# Designing a minibinder against a YdeI/OmpD-associated family protein, change by change

The target is a bacterial YdeI/OmpD-associated family protein, and the binder is a 91-residue minibinder.

Target sequence: MPDYFRQALEQHGLVQDYQARPAYQRNDYIGWIERAKRPQTREKRLRQMLQELKQGGVYMNMKHAASEKR

Starting binder sequence: MSIKEVIRILLEKAIERLKERGILDLSITPEEFISRIKQIAVLEDEDEVTIAIMREDGNTFIFSLPPEGVITDEVVEGAVDAMKKYIERSQ

Backbone model:
Amino acid sequence: MPDYFRQALEQHGLVQDYQARPAYQRNDYIGWIERAKRPQTREKRLRQMLQELKQGGVYMNMKHAASEKR
Amino acid sequence: MSIKEVIRILLEKAIERLKERGILDLSITPEEFISRIKQIAVLEDEDEVTIAIMREDGNTFIFSLPPEGVITDEVVEGAVDAMKKYIERSQ
């Protein structure tokens, strides 16, 4: 896990929400965000992940019932 | 060519390779695989088009398309890798 990625989770209080995601989603988020070529693309993808973790029940703009918060 | 047609062609090519490699059952057609897709998301940014596919079981895989939409061997292999991991999770 890259330092900037971990720090973003900590700063937004979303470490537990991230850890509750299935392993494939956690790995896919890291890979997708790290694959960004431009810094602004990486920031945009990071913001999207943080928003999806905060909302719950969403993964890559798709409704994901199993990750809904309760 | 529409994005939906590009995705279909890419999935067909990836399915063929997975069957050739013994990862996917030979009886499964692209139509059968695609018929079980529940949701598709297309996420575009300046770097690439990311395709996220959720099947009826709720499991999801993601892969990339270049902005120009050209299906190269590298693009197909990316989809193959994502689908292989998805299949292994589903066993």

Every structure and every verdict on binding below comes from computation; nothing here has been measured at the bench.

## 1. E44D, D45I and R89K

This round makes three changes to the starting design, which is the first incumbent: E44D and D45I on strand 1, and R89K on helix 3. Adding them to the binder should make binding much weaker, so the incumbent stays.

D45 begins in a salt bridge with the target's R45 and also rests against T41. I45 gives up both and leans on W32 instead. E44 only grazes the target's K44, and D44 doesn't reach it. R89 lies against Y24, while K89 just brushes it. Nearby, the binder's E46 swaps its salt bridge with R38 for one with K44. Losing a negative charge opposite an arginine is a likely part of the problem, but the three changes can't be separated.

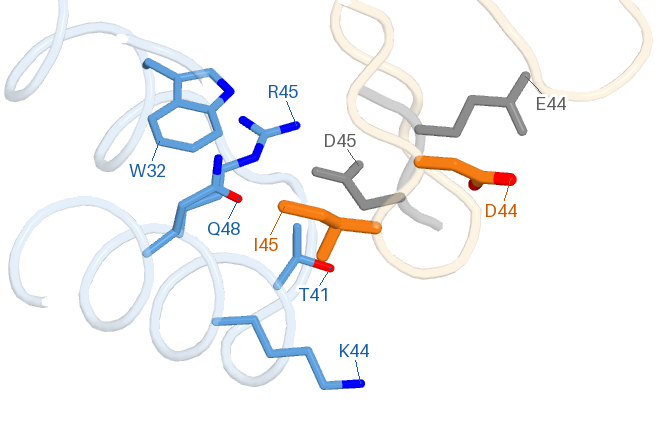
Close-up of D45I and E44D, with the old side chains in gray, the new ones in orange and target residues W32, T41, K44, R45 and Q48 in blue. Here and below, any dashes link polar atoms that lie close in one sampled model; a bond that most other predictions lack is treated as absent in the text.

## 2. E44H, I53H and N59E

The changes are E44H on strand 1, I53H on strand 2 and N59E on strand 3. The model says this trio weakens the interface with the target, and the incumbent is kept.

H44 picks up a hydrogen bond from its backbone to the target's K44. H53 has the same marginal contact with M62 that I53 had. E59 settles against Y24, which N59 hardly reached, but the neighboring T60 loses its own packing there. The gain at 59 may simply be paid for at 60. The contacts don't show which change does the damage.

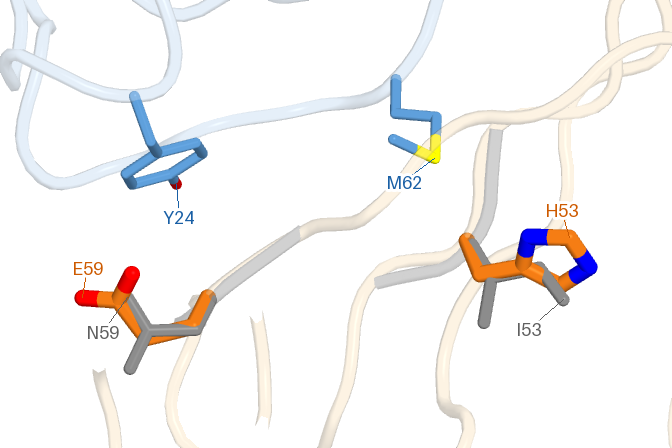
Close-up of N59E and I53H, with target residues Y24 and M62.

## 3. I53G

One change on strand 2: I53G. In the I53G variant, recognition of the target is predicted to be poorer than in the incumbent, which carries on unchanged.

Position 53 has only a slight contact with M62, with either residue. The differences show up around it: T50 no longer packs against W32, A52 loses M60 and T60 loses Y24, while Q39, A41 and D47 pick up contacts with K63, N61 and A36. Glycine has no side chain and is unusually flexible, so the strand may hold its neighbors less firmly. That is an inference; the direct contact at 53 doesn't explain the result.

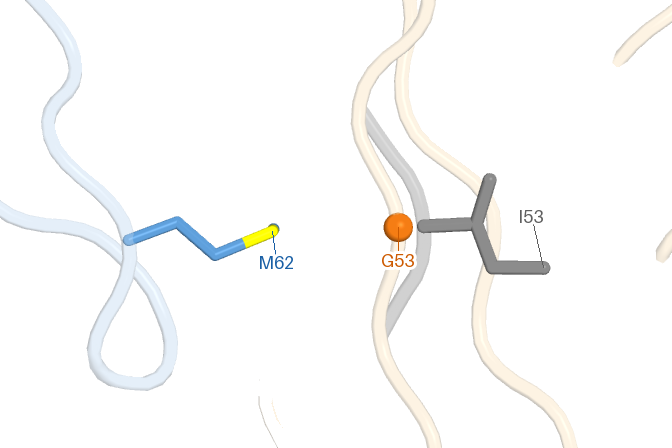
Close-up of I53G, with target residue M62.

## 4. D47E

D47E lengthens an acidic side chain in the loop after strand 1. Adding it to the binder should make binding no different, and the incumbent keeps D47.

D47 hydrogen-bonds to the backbone of K37 and R38 and to T41, and it packs against K37 and T41. E47 does all of this and also touches A36. Elsewhere, T50 loses its packing on W32 and A52 loses M60, yet the prediction hardly moves. The likely reason is that both residues carry the same negative charge into a positively charged stretch of the target.

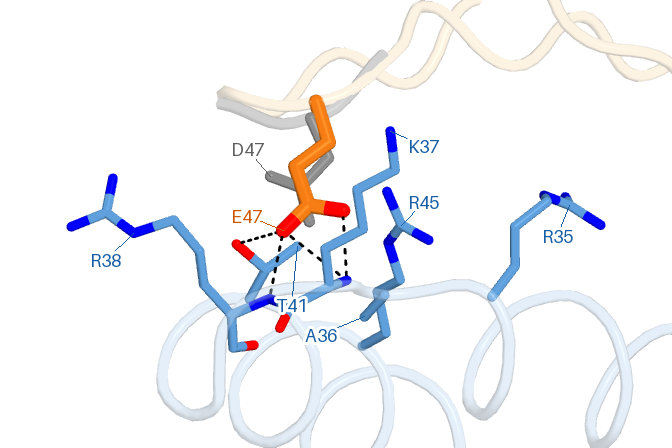
Close-up of D47E, with target residues R35, A36, K37, R38, T41 and R45.

## 5. S64F

S64F is a single change on strand 3, from a small polar residue to a large aromatic one. The model says S64F strengthens the interface with the target, and by a wide margin. It becomes the new incumbent, so every later round starts with F64.

S64 makes one hydrogen bond to R35. F64 gives that up and packs against both W32 and R35. D47 also gains packing on R38. An aromatic ring suits this spot, probably because it can cover the tryptophan and the arginine side chain together, which serine is too small to do.

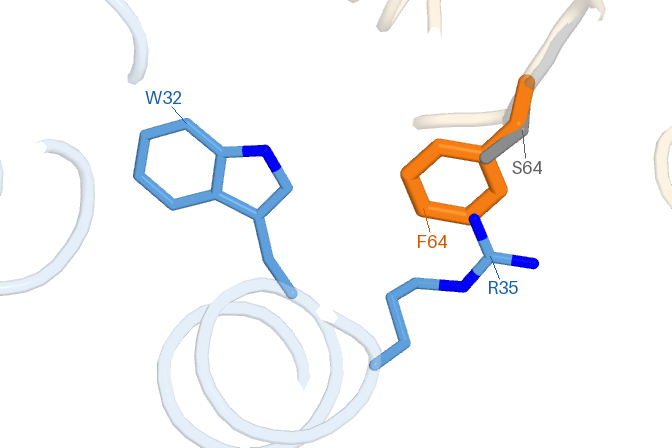
Close-up of S64F, with target residues W32 and R35.

## 6. E44R, E46L and T60E

The changes are E44R on strand 1, E46L in the loop and T60E on strand 3. In this triple variant, recognition of the target is predicted to be poorer than in the incumbent, which stays.

R44 still only grazes the target's K44. L46 trades the salt bridge with R38 for a backbone hydrogen bond to the same residue and keeps packing there. E60 stays against Y24 and Y59 and gains a hydrogen bond to Y59, but it loses the backbone bond to Y24 and puts its negative charge near D28. That repulsion is a plausible cost, though the round can't pin the result on it.

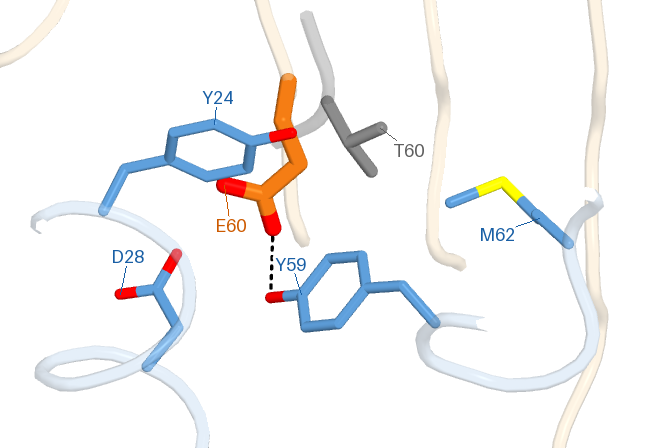
Close-up of T60E, with target residues Y24, D28, Y59 and M62.

## 7. L43I, E46K and E48L

Here the changes are L43I on strand 1, E46K in the loop and E48L at the start of strand 2. Adding all three to the binder should make binding much weaker, and the incumbent holds its place.

I43 is not short of contacts: it touches W32, M60 and N61, where L43 packs on M60 alone. The charged positions look worse. E46 has a salt bridge with R38, and K46 sets a positive charge near that arginine. E48 has salt bridges with R35 and R45, and L48 merely skims them. Taking negative charge away from a basic surface probably hurts, but the share of each change is unknown.

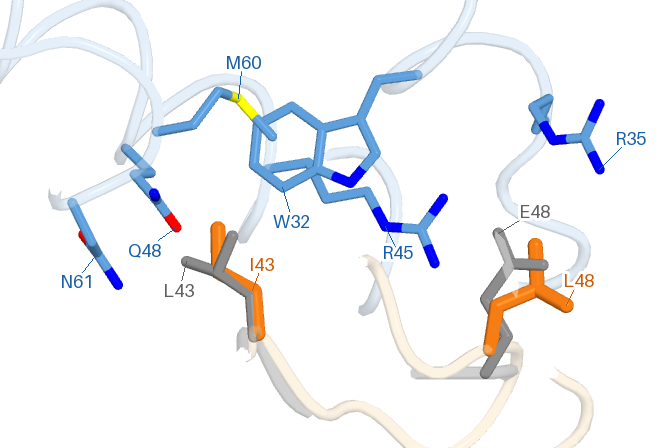
Close-up of L43I and E48L, with target residues W32, R35, R45, Q48, M60 and N61.

## 8. E46D

E46D shortens the acidic side chain in the loop. The model says E46D leaves the interface with the target intact, with no real gain or loss, so the incumbent still has E46.

E46 packs against R38 and forms a salt bridge with it. D46 keeps the packing and replaces the salt bridge with a hydrogen bond from its own backbone to R38. The negative charge is still close by, which may be why so little changes.

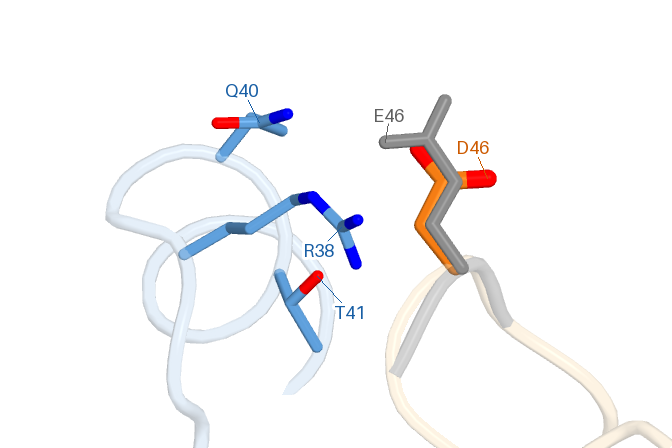
Close-up of E46D, with target residues R38, Q40 and T41.

## 9. A41V, F64V and R89H

This round combines A41V on strand 1, F64V on strand 3 and R89H on helix 3. In this variant, recognition of the target is predicted to be far poorer than in the incumbent, which is retained.

V41 keeps M62 and adds N61, so that position loses nothing visible. V64 holds on to R35 but drops W32, and H89 just brushes Y24, where R89 packs properly. Q39 also loses its hydrogen bond to the backbone of K63. Valine is smaller than phenylalanine and not aromatic, so the lost cover over W32 is a reasonable suspect, though not a proven one.

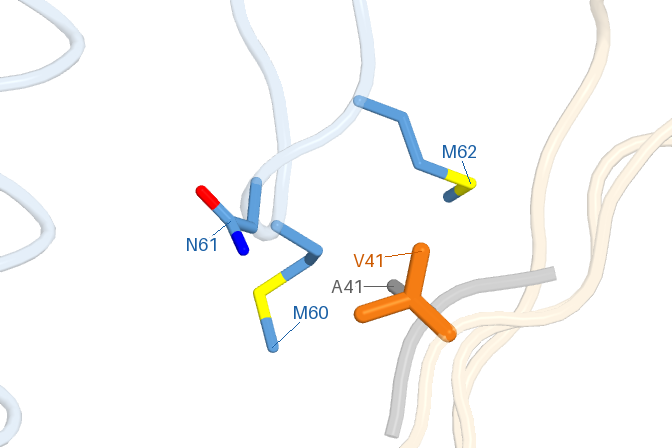
Close-up of A41V, with target residues M60, N61 and M62.

## 10. F64R

F64R is tried alone on strand 3. Adding it to the binder should make binding much weaker, and the incumbent keeps F64.

F64 packs on W32 and R35. R64 still lies against R35 but loses W32, and it brings one positive charge up to another. D47 also loses its packing on R38. Like charges repel, and that, together with the missing aromatic contact, probably accounts for the drop.

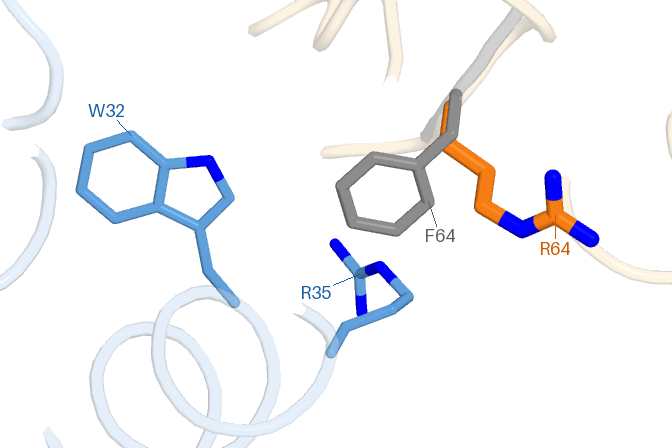
Close-up of F64R, with target residues W32 and R35.

## 11. A82S

A82S is a small change on helix 3. The model says A82S leaves the interface with the target as it was, and the incumbent is not replaced.

Neither A82 nor S82 has a lasting contact with the target. L43 gains N61 and T60 gains M62 in the new model, but the prediction doesn't respond to either. A small substitution away from the interface would be expected to matter little.

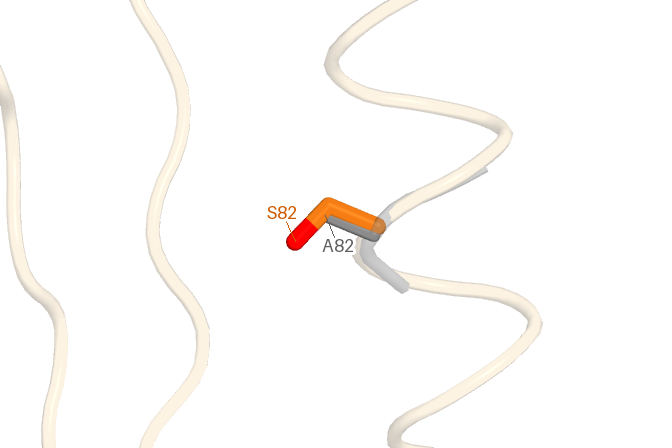
Close-up of A82S, with no target residue near enough to be drawn.

## 12. E46Y

E46Y replaces the loop's acidic residue with an aromatic one. In the E46Y variant, recognition of the target is predicted to be about equal to that of the incumbent, so E46 stays.

The salt bridge with R38 is gone, but Y46 still packs against that arginine. The backbone of E44 also gains a hydrogen bond to the target's K44. A flat aromatic ring can sit well against an arginine side chain, which may offset the lost charge pairing.

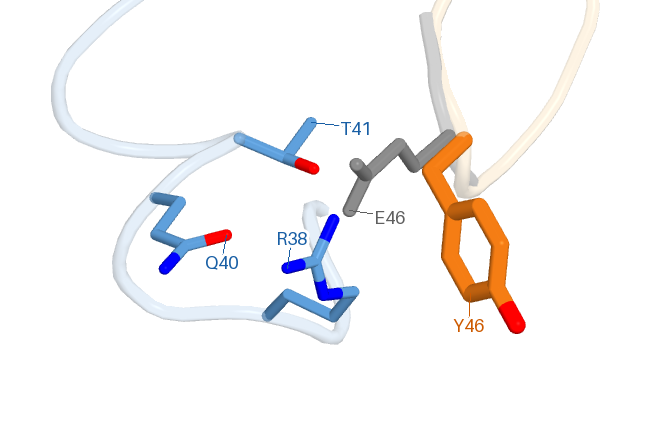
Close-up of E46Y, with target residues R38, Q40 and T41.

## 13. E46D, N59Q and T60A

The changes are E46D in the loop, plus N59Q and T60A side by side on strand 3. Adding the three to the binder should make binding tighter. This design is the new incumbent, carrying D46, Q59 and A60 along with F64.

D46 keeps its packing on R38 without the salt bridge. Q59 now packs against Y24, which N59 hardly touched. A60 retains everything T60 had: the backbone hydrogen bond to Y24 and packing on Y24 and Y59. Q39 also gains K63, and L43 gains N61. Glutamine's extra length probably explains the new contact at 59. E46D made no difference alone in round 8, but this round doesn't divide the credit.

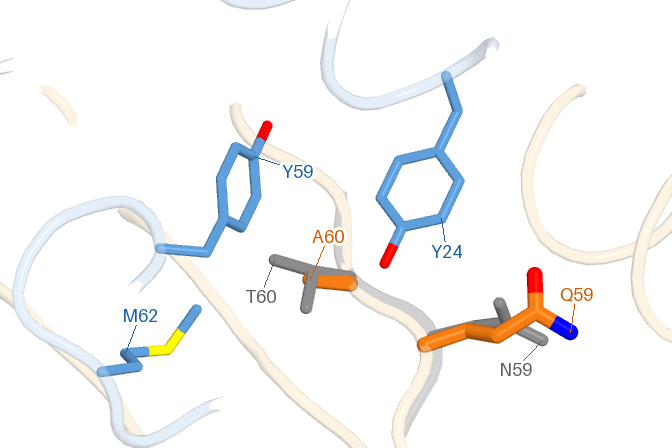
Close-up of T60A and N59Q, with target residues Y24, Y59 and M62.

## 14. A60T

A60T puts threonine back at position 60 while D46 and Q59 stay. The model says A60T weakens the interface with the target, so the incumbent keeps A60.

T60 still makes the backbone hydrogen bond to Y24 and still packs on Y59, but its packing on Y24 shifts to M62. Q39 loses K63 as well. With the other changes held fixed, this isolates alanine as the better residue here, perhaps because its small side chain lets the strand sit close to Y24.

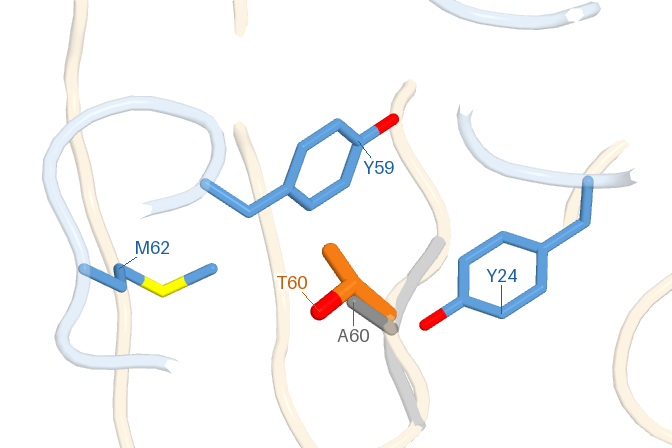
Close-up of A60T, with target residues Y24, Y59 and M62.

## 15. I53V

I53V trims one hydrophobic residue to a slightly smaller one on strand 2. In the I53V variant, recognition of the target is predicted to match the incumbent, which remains in place.

V53 has the same slight contact with M62 as I53, and no other contact changes. The two side chains are close in size and both branched, so a similar result is unsurprising.

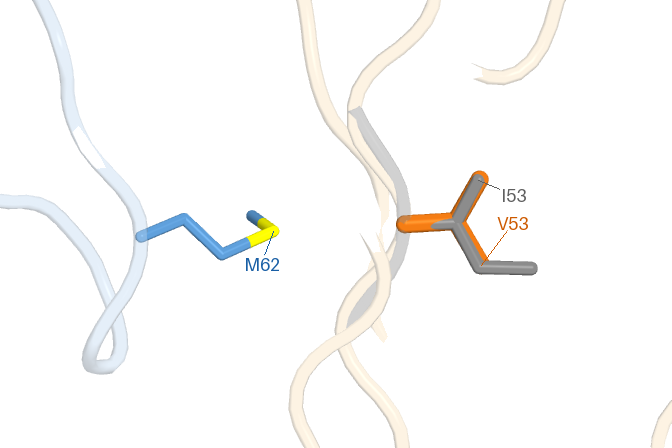
Close-up of I53V, with target residue M62.

## 16. I40L, L43N and F64Y

The changes are I40L and L43N on strand 1 and F64Y on strand 3. Adding them to the binder should make binding much weaker, and the incumbent stands.

L40 grazes M62 just as I40 does, and Y64 keeps F64's packing on W32 and R35. The clearest shift is at 43. L43 packs on W32, M60 and N61; N43 keeps only M60, while adding hydrogen bonds to Q48, N61 and the backbone of M60. Q59 also loses Y24. A polar side chain in a largely hydrophobic spot is the likeliest culprit, but F64Y is not cleared by this round.

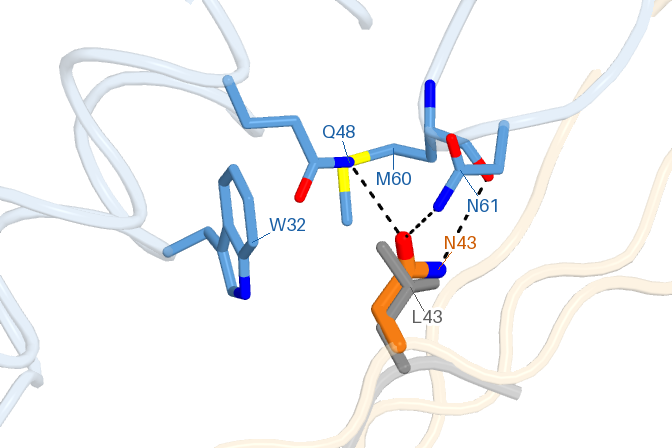
Close-up of L43N, with target residues W32, Q48, M60 and N61.

## 17. Q39E, D45L and A60L

This round changes Q39E and D45L on strand 1 and A60L on strand 3. The model says the trio weakens the interface with the target severely, and the incumbent is kept.

Q39 hydrogen-bonds to the backbone of K63 and packs on K63 and M62; E39 keeps only M62. L45 loses the salt bridge with R45 and the packing on T41. L60 keeps its backbone bond to Y24 but moves its packing from Y24 to M62 and H64. Q59 loses Y24 too. The larger side chain at 60 may be crowding that corner, and the lost charge at 45 probably adds to the cost.

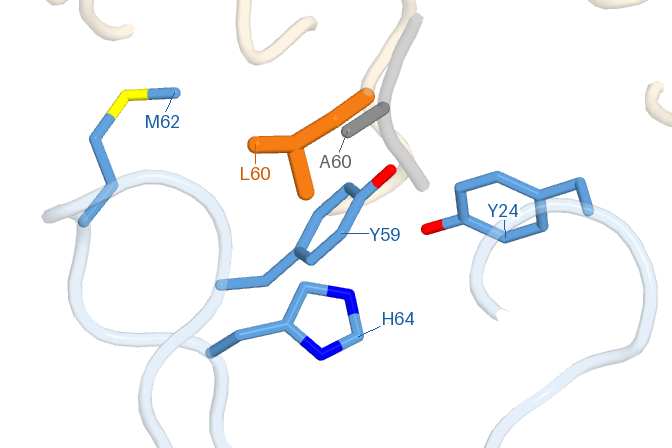
Close-up of A60L, with target residues Y24, Y59, M62 and H64.

## 18. D47E, A60I and R89N

The changes are D47E in the loop, A60I on strand 3 and R89N on helix 3. In this variant, recognition of the target is predicted to be far poorer than in the incumbent, which again stays.

E47 keeps all of D47's contacts and adds A36, and the same change was neutral in round 4. I60 still packs on Y24 and Y59 and reaches M62, but loses the backbone hydrogen bond to Y24. N89 is too short to hold the Y24 contact that R89 makes. T50 also loses W32. Suspicion falls on positions 60 and 89, without separating them.

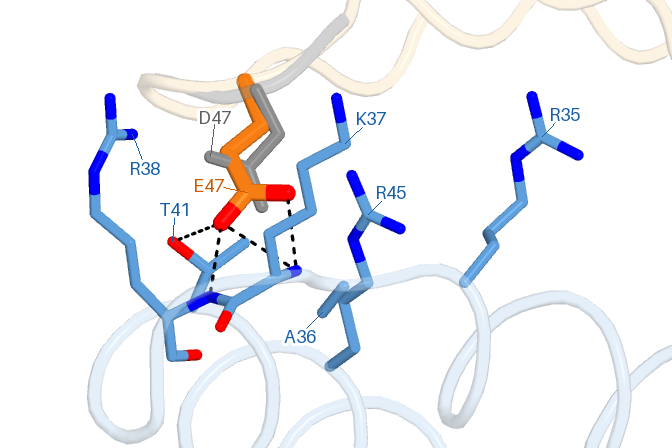
Close-up of D47E, with target residues R35, A36, K37, R38, T41 and R45.

## The design left standing

The best design overall is the one from round 13, which differs from the start by E46D, N59Q, T60A and S64F. It is predicted to bind far better than the starting design, and the model is confident in its interface.

Final binder sequence: MSIKEVIRILLEKAIERLKERGILDLSITPEEFISRIKQIAVLEDDDEVTIAIMREDGQAFIFFLPPEGVITDEVVEGAVDAMKKYIERSQ

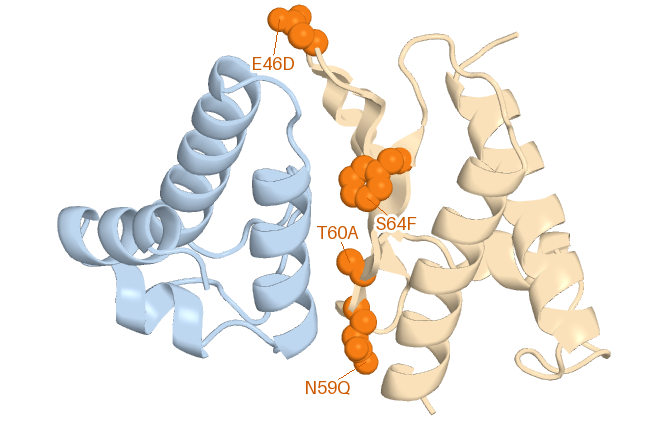
The whole final complex, with the target in pale blue, the binder in pale orange and the side chains that differ from the start as orange spheres.

## What this target wants from a binder

The clearest lesson is at binder position 64, facing W32 and R35. The predictions favor phenylalanine there: it beats serine and arginine in single changes. Valine and tyrosine appear only in losing combinations, so they remain doubtful rather than ruled out.

Position 60, beside Y24 and Y59, favors a small side chain. Alanine beats threonine directly, while glutamate, leucine and isoleucine all sit in losing groups. At 59, glutamine reaches Y24 and belongs to the best design, but its own contribution is untested.

The target's basic stretch, R35 to R45, seems to want negative charge at binder positions 45, 47 and 48. At 47, aspartate and glutamate do equally well alone. Replacing the acid at 45 or 48 with a hydrophobic residue happens only in losing combinations. Position 46 is more tolerant: glutamate, aspartate and tyrosine score alike, so the salt bridge with R38 looks dispensable, but lysine is a poor bet.

Around M60 and M62, the predictions are consistent with keeping leucine at 43, alanine at 41 and glutamine at 39, though no change there was tested alone. Position 53 accepts isoleucine or valine but not glycine. On helix 3, keep R89 against Y24: lysine, histidine and asparagine all lose contact there, always in company with other changes.

What to avoid, then, is positive charge facing the arginines, bulk at 60, and giving up the aromatic cover over W32. More contacts alone are no guarantee, since several losing variants gained some.